# Mutating an antibody against molybdopterin synthase sulfur carrier subunit

The target is the molybdopterin synthase sulfur carrier subunit from a Saprospirales bacterium.

Target sequence: MINIKYFGIAKEIVGNDVAFIESSTISVADLRQRMNEQYKAFKQIKGYMVAVNQEYAIDSQIINADDEVAIIPPVSGG

Starting antibody Fv, numbered sequentially along each chain: VH: QVQLVQSGAEVKKPGASVKVSCKASGYTFTSTYIHWVRQAPGQGLEWMGYIRPSKGKTKYNEKFRGKATMTSDTSASTAYMELSSLRSDDTAVYYCARKRNGQFEMDYWGQGTTVTVSS VL: DIVMTQSPSTLSASVGDRVTITCKASQDVSVLFAWYQQKPGKAPKLLISDDNTLHSGVPSRFSGSGSGTEFTLTISSLQPDDFATYFCQQLFSHPLTFGQGTKLEIK

Backbone model:
Amino acid sequence: MINIKYFGIAKEIVGNDVAFIESSTISVADLRQRMNEQYKAFKQIKGYMVAVNQEYAIDSQIINADDEVAIIPPVSGG
Amino acid sequence: QVQLVQSGAEVKKPGASVKVSCKASGYTFTSTYIHWVRQAPGQGLEWMGYIRPSKGKTKYNEKFRGKATMTSDTSASTAYMELSSLRSDDTAVYYCARKRNGQFEMDYWGQGTTVTVSS
Amino acid sequence: DIVMTQSPSTLSASVGDRVTITCKASQDVSVLFAWYQQKPGKAPKLLISDDNTLHSGVPSRFSGSGSGTEFTLTISSLQPDDFATYFCQQLFSHPLTFGQGTKLEIK
Repeated sequence: MINIKYFGIAKEIVGNDVAFIESSTISVADLRQRMNEQYKAFKQIKGYMVAVNQEYAIDSQIINADDEVAIIPPVSGG
Repeated sequence: QVQLVQSGAEVKKPGASVKVSCKASGYTFTSTYIHWVRQAPGQGLEWMGYIRPSKGKTKYNEKFRGKATMTSDTSASTAYMELSSLRSDDTAVYYCARKRNGQFEMDYWGQGTTVTVSS
Repeated sequence: DIVMTQSPSTLSASVGDRVTITCKASQDVSVLFAWYQQKPGKAPKLLISDDNTLHSGVPSRFSGSGSGTEFTLTISSLQPDDFATYFCQQLFSHPLTFGQGTKLEIK
């Protein structure tokens, strides 16, 4: 199960500070697509970052079941 | 309940090495990162790097690459930091601090280990 | 490296005062920052982290505000126990960096 933690405005959009995915693996790109499809407001917050195990990840990176994932919103000016 | 207890003060000569320990209790050691932060006398705080004990993964501030080596022993719930080729400007208090998995803040700190390097 | 610049470097105040300490980041750190209190000879203690959340056990007179590049720590009514050095820290990018500190002294 993949644990996702949401920060700042992302937490407000999801209505929770954590979520779980019952997949064994997912790419960062597919995670972005899933979140953007599930939450209309995510499509409007361009440039949120995905960190995997405390390191910022590129879209092709694969997230495994025991990885920690953080969704970090953009800020003003960005 | 959560506690990080560090090894005692060390006095070393230039060129020696020192290994500081940080023993964790009151929580699951492998569910966290251990960060190391130094504070030179009368100075601010400087992040040195971390170890993730569950995976043995380390990350160093480039300033300390080659100076510091971070390791852990999960069976002893203990993190270590070794400083090599000590110089007088390595004199500082060295702290370990916990970061929980999925969090970014350092919520509990060890008491600090004073390392003094003098000829 | 992200430079965290605190102001003021030293602040003199009396018990009961409202005090404000500011921290500026050299680039955007989102909501990923923390405030610590440090007394002489002691380890830092976490006060506030991530999106201005008060750490468990910290008195409610402490509060934080700001995001991105400017962050403020406020003590609404200063108590004797609050005279200490305060540090901000960005948690956004490695290497993690701290502000240079603000020493809060009794007037």

All structures and binding outcomes here are computed, with no experiment behind them.

## Arginine in place of heavy-chain Lys99

Q: True or false: compared with the starting design, this mutation changes predicted binding very little.

A: False; predicted binding deteriorates sharply. The lysine hydrogen-bonds to target Gln54. The arginine variant cannot be placed reliably on the target, so contacts cannot explain the loss. The starting design remains the parent, the best so far and the basis for new variants.

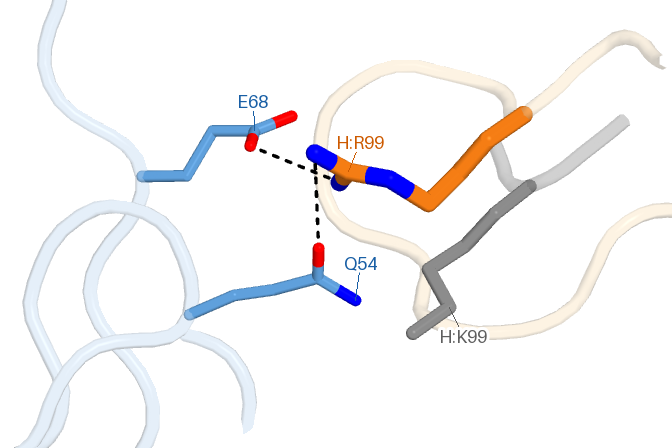
Arginine (orange) in place of heavy-chain Lys99 (gray), with target Gln54 and Glu68 (blue). Dashes in these pictures mark polar contacts in a single prediction; some don't hold up in repeat predictions, and the text doesn't count them.

## Phenylalanine in place of heavy-chain Lys59

Q: Does this mutation make the modelled antibody stickier?

A: No, it is predicted to be less sticky, and the parent stays. The lysine forms a salt bridge with target Glu55, which an uncharged ring cannot do. That may explain the loss, though the variant's binding geometry is uncertain.

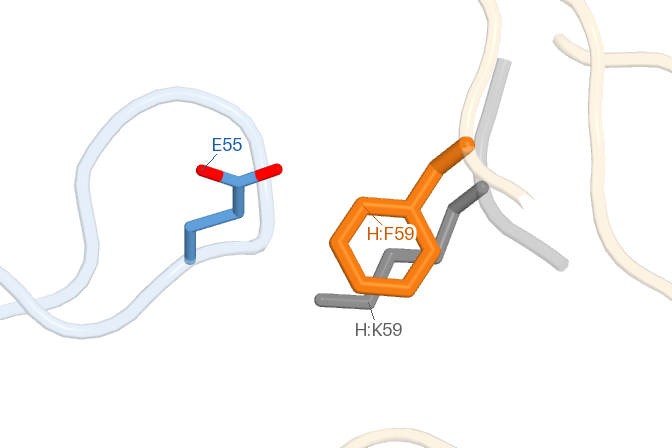
Phenylalanine in place of heavy-chain Lys59, with target Glu55.

## Arginine, leucine and glutamate in place of heavy-chain Lys99, Gly102 and Gln103; serine in place of light-chain Asp28

Q: Do these mutations together raise predicted binding?

A: They do, and all four enter the parent. Heavy-chain Arg99 keeps the hydrogen bond to target Gln54, packs against it and adds a salt bridge to target Glu68. Heavy-chain Leu102 retains glycine's backbone hydrogen bond while covering target Asn3, Lys5 and Glu68. Heavy-chain Glu103 turns a hydrogen bond with target Lys5 into a salt bridge. Light-chain Ser28 trades packing against target Val75 for a hydrogen bond to its backbone.

No single mutation can take the credit. Arginine fares badly alone, so its effect appears to depend on its company.

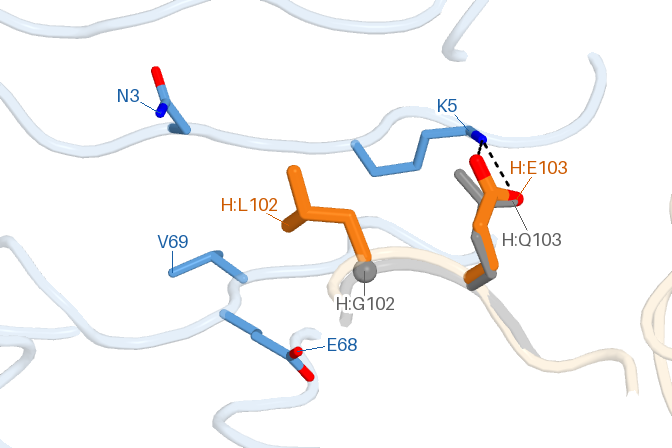
Leucine and glutamate in place of heavy-chain Gly102 and Gln103, with target Asn3, Lys5 and Glu68.

## Aspartate in place of heavy-chain Phe104

Q: Is this variant predicted to bind better than the parent, worse, or the same?

A: Far worse, so phenylalanine stays. Its ring rests against target Phe7, Gln54 and Ala70. Aspartate yields no trustworthy arrangement, but a short, charged side chain probably suits this largely nonpolar patch poorly.

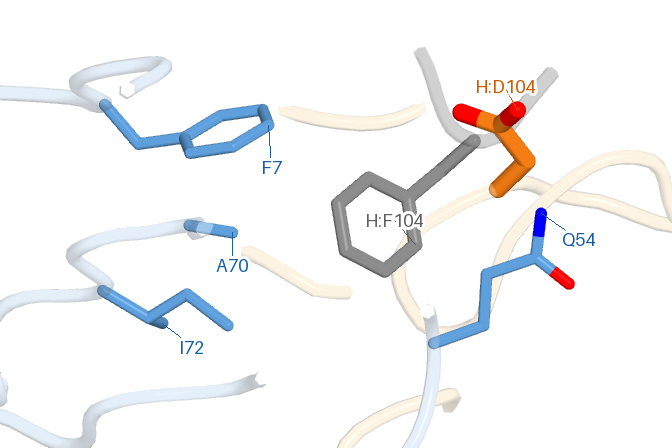
Aspartate in place of heavy-chain Phe104, with target Phe7, Gln54, Ala70 and Ile72.

## Tryptophan in place of light-chain Leu96

Q: Is computed binding better after this mutation, or not?

A: Better, yes, and tryptophan joins the parent. Leucine has no steady contact with the target, whereas the larger ring reaches target Gln54, plausibly filling unused space.

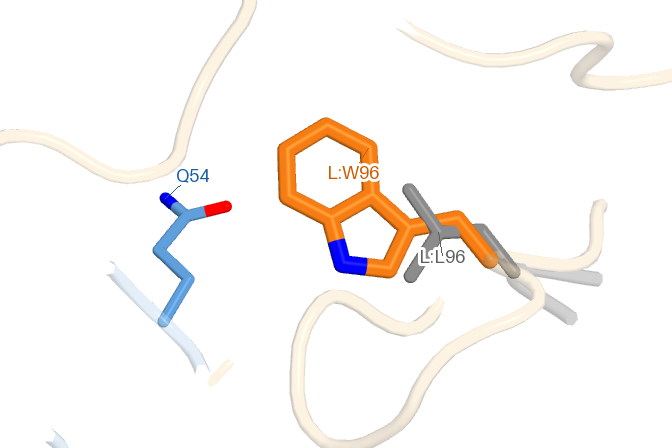
Tryptophan in place of light-chain Leu96, with target Gln54.

## Arginine, tryptophan and leucine in place of heavy-chain Tyr33, Lys55 and Arg99; leucine in place of light-chain Phe92

Q: In which direction do these mutations push predicted binding?

A: Steeply downward, and none is kept. Heavy-chain Leu99 still touches target Gln54 but loses arginine's hydrogen bond and salt bridge. Heavy-chain Arg33 replaces tyrosine's hydrogen bond to target Glu68 with a salt bridge, while heavy-chain Trp55 touches target Asp66, as lysine does. Light-chain Leu92 keeps target Met49 but loses both packing and a backbone hydrogen bond with target Tyr56. Either leucine could contribute, but neither is isolated.

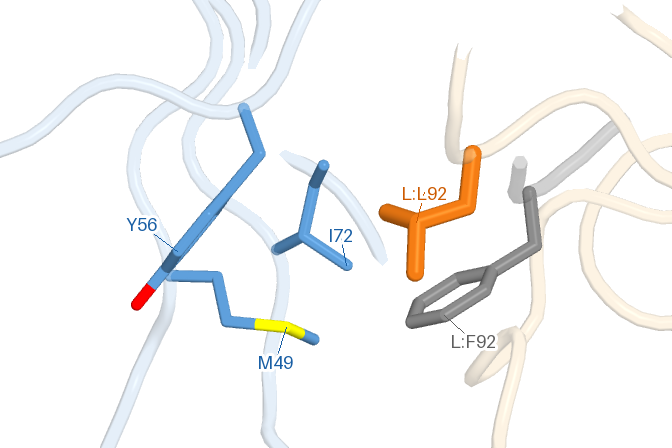
Leucine in place of light-chain Phe92, with target Met49, Tyr56 and Ile72.

## Isoleucine in place of light-chain Val31

Q: True or false: this mutation changes the parent's predicted binding very little.

A: True, and valine stays. Both side chains touch target Phe7, and isoleucine also reaches target Ser76. Losses elsewhere may offset that gain: the salt bridge from heavy-chain Arg99 to target Glu68, and the packing of light-chain His94 against target Gln54.

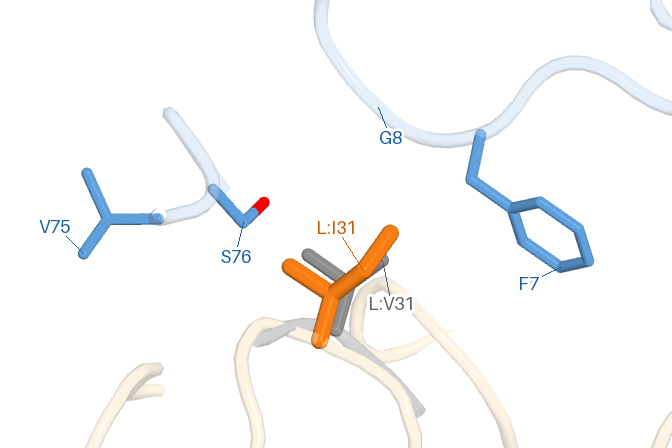
Isoleucine in place of light-chain Val31, with target Phe7 and Ser76.

## Glutamate in place of heavy-chain Leu102

Q: Is the antibody expected to be stickier with this mutation?

A: No, it is predicted to be far less sticky, so leucine stays. Glutamate hydrogen-bonds to target Asn3 and keeps the backbone bond to target Glu68, but loses packing against target Lys5, Val18 and Glu68. Reduced coverage and a negative charge near that target glutamate are likely costs.

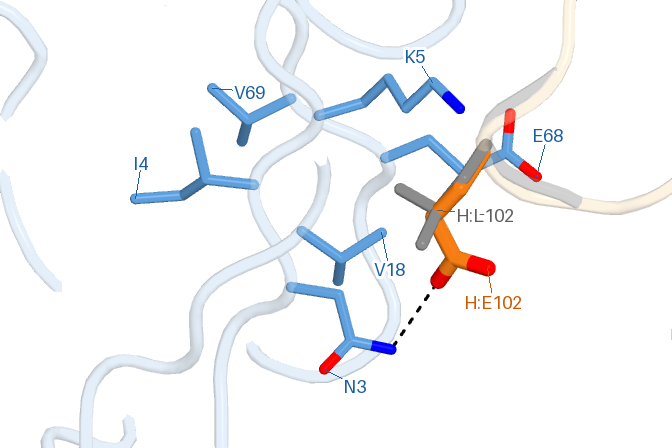
Glutamate in place of heavy-chain Leu102, with target Asn3, Lys5, Val18 and Glu68.

## Tyrosine in place of light-chain His94

Q: Does this mutation raise modelled binding?

A: It doesn't; it lowers it, and histidine stays. Both rings lie against target Gln54, but tyrosine hydrogen-bonds to that residue, while histidine bonds to target Glu55. Losing that link may matter, despite a new salt bridge between heavy-chain Lys55 and target Asp67.

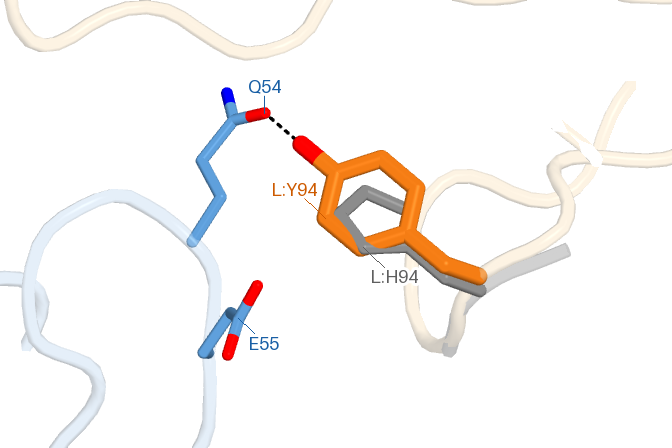
Tyrosine in place of light-chain His94, with target Gln54 and Glu55.

## Valine in place of light-chain Phe92

Q: Is this variant's predicted binding better than the parent's, worse, or the same?

A: Worse, so the parent is unchanged. Valine still touches target Tyr56 but loses the backbone hydrogen bond to it, along with the contact to target Met49. An aromatic ring may help position the loop for that bond.

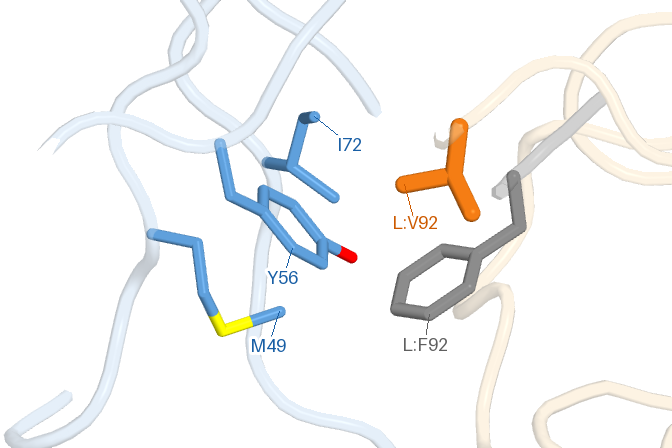
Valine in place of light-chain Phe92, with target Met49, Tyr56 and Ile72.

## Phenylalanine in place of heavy-chain Asn101

Q: Is predicted binding better after this mutation, or not?

A: Much better, and phenylalanine joins the parent. Asparagine touches only target Glu68, while the ring spreads across target Asn3, Asp67 and Glu68. Even polar residues offer surfaces to pack against, and the broader coverage probably explains the gain.

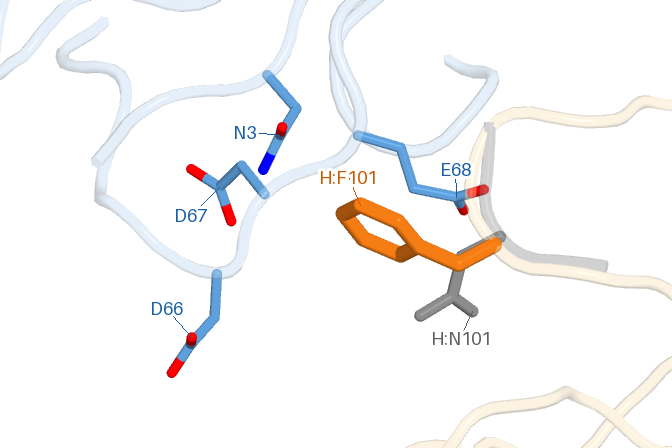
Phenylalanine in place of heavy-chain Asn101, with target Asn3, Asp67 and Glu68.

## Lysine, glutamate and valine in place of heavy-chain Arg99, Arg100 and Leu102; asparagine in place of light-chain His94

Q: Which way do these mutations push computed binding?

A: Far downward, and all are dropped. Heavy-chain Lys99 keeps the salt bridge to target Glu68 but loses the hydrogen bond to target Gln54. Heavy-chain Glu100 loses arginine's marginal contact with target Glu68, and heavy-chain Val102 no longer reaches target Val18. Light-chain Asn94 gives up histidine's hold on target Gln54 and Glu55. New contacts elsewhere do not compensate, and the blame cannot be apportioned.

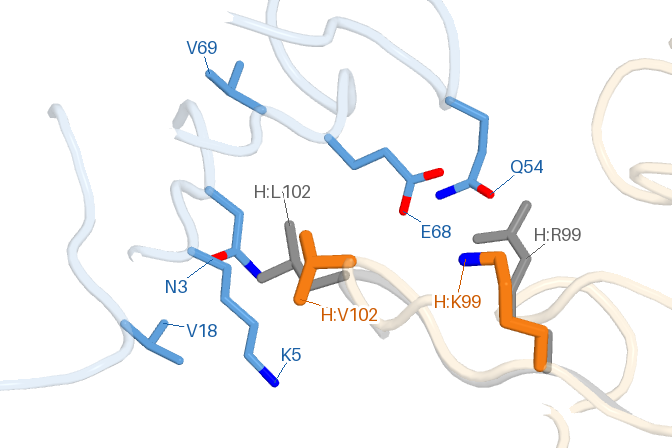
Valine and lysine in place of heavy-chain Leu102 and Arg99, with target Val18, Gln54 and Glu68.

## Tyrosine in place of heavy-chain Arg99

Q: True or false: predicted binding hardly changes with this mutation.

A: False; predicted binding deteriorates greatly, and arginine stays. Tyrosine lies against target Gln54 but lacks the hydrogen bond to it and the salt bridge to target Glu68. Heavy-chain Arg52 and Lys55 also lose polar links to target Asp66. Extra packing by heavy-chain Phe101 apparently cannot replace these interactions.

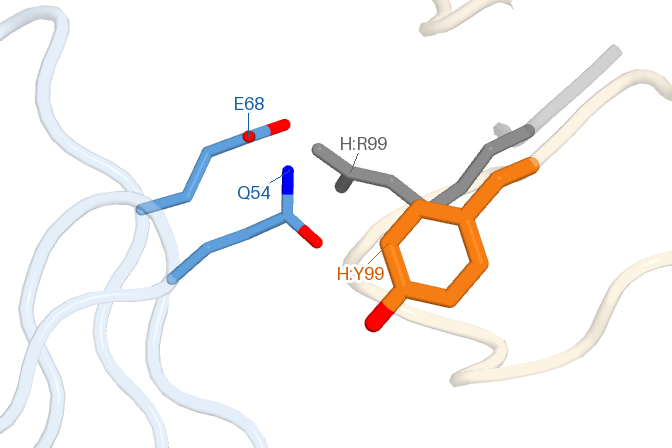
Tyrosine in place of heavy-chain Arg99, with target Gln54 and Glu68.

## Tyrosine in place of light-chain His94, with heavy-chain Phe101 present

Q: Does this mutation make the current parent stickier in the model?

A: No, it is predicted to be much less sticky, so histidine stays. Here histidine hydrogen-bonds to target Gln54 and Glu55, and tyrosine again loses the latter. Light-chain Trp96 also loses contact with target Gln54, suggesting that the larger ring disturbs its neighbor.

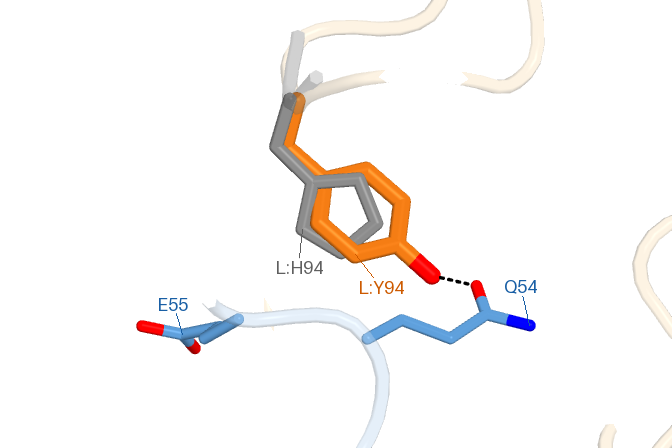
Tyrosine in place of light-chain His94, with target Gln54 and Glu55.

## Tyrosine in place of light-chain Phe92

Q: Does this mutation raise predicted binding?

A: It doesn't; predicted binding is about flat, and phenylalanine stays. Tyrosine loses target Met49 but keeps packing against target Ile72 and Tyr56, plus the backbone hydrogen bond to the latter. Compared with valine's result, this suggests that the ring and that bond matter more than the methionine contact.

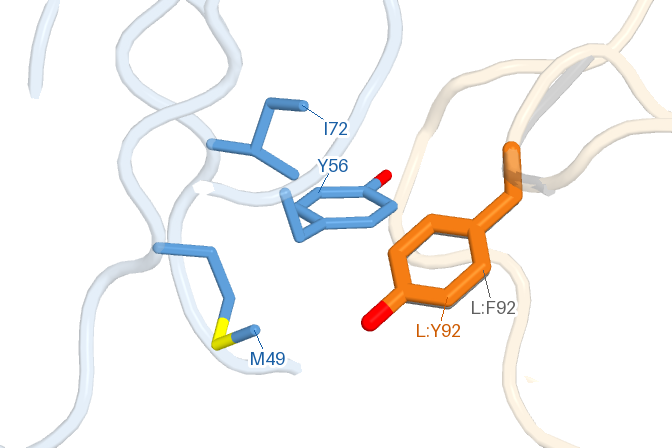
Tyrosine in place of light-chain Phe92, with target Met49, Tyr56 and Ile72.

## Asparagine in place of heavy-chain Arg99

Q: Is this variant expected to bind better than the parent, worse, or the same?

A: Far worse, so arginine stays. Asparagine only grazes target Gln54 and forms no salt bridge with target Glu68. Heavy-chain Arg52 and Lys55 again lose polar links to target Asp66. Polarity without length or positive charge seems insufficient here.

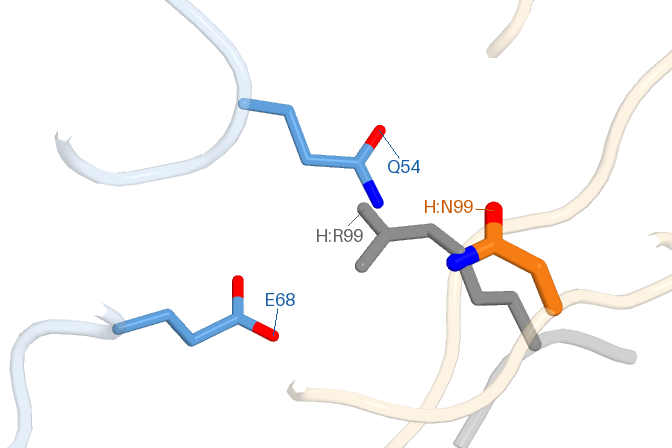
Asparagine in place of heavy-chain Arg99, with target Gln54 and Glu68.

## What this target wants from a binder

The best design carries heavy-chain Arg99, Phe101, Leu102 and Glu103 with light-chain Ser28 and Trp96. Its interface is confidently modelled, and its predicted binding is far better than the starting design's.

Final sequence: VH: QVQLVQSGAEVKKPGASVKVSCKASGYTFTSTYIHWVRQAPGQGLEWMGYIRPSKGKTKYNEKFRGKATMTSDTSASTAYMELSSLRSDDTAVYYCARRRFLEFEMDYWGQGTTVTVSS VL: DIVMTQSPSTLSASVGDRVTITCKASQSVSVLFAWYQQKPGKAPKLLISDDNTLHSGVPSRFSGSGSGTEFTLTISSLQPDDFATYFCQQLFSHPWTFGQGTKLEIK

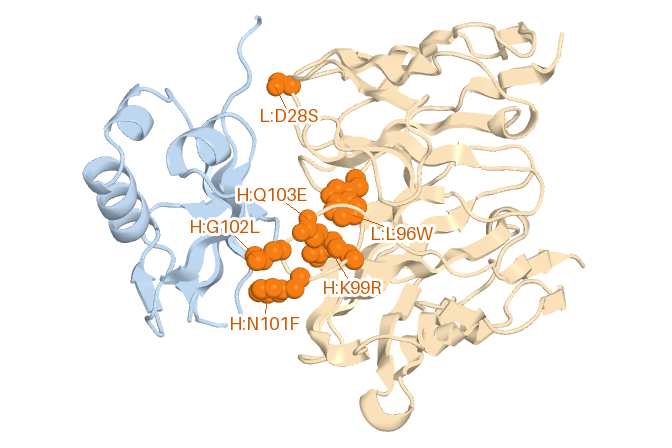
The whole final complex, with the target pale blue, the antibody pale orange and the mutated side chains as orange spheres.

Around target Gln54, Glu55 and Glu68, the predictions favor positive charges and hydrogen-bonding side chains: heavy-chain Lys59, light-chain His94 and heavy-chain Arg99, the last only alongside its accompanying mutations. Heavy-chain Glu103 complements target Lys5, though its separate contribution is untested.

They also favor large side chains for packing: heavy-chain Phe101 and Leu102 over target Asn3 and Glu68, heavy-chain Phe104 against target Phe7 and Ala70, and light-chain Trp96 against target Gln54. At light-chain position 92, either phenylalanine or tyrosine suits target Tyr56.

The predictions argue against acidic residues at heavy-chain positions 102 and 104, uncharged replacements at heavy-chain positions 59 and 99, valine at light-chain position 92, and tyrosine at light-chain position 94.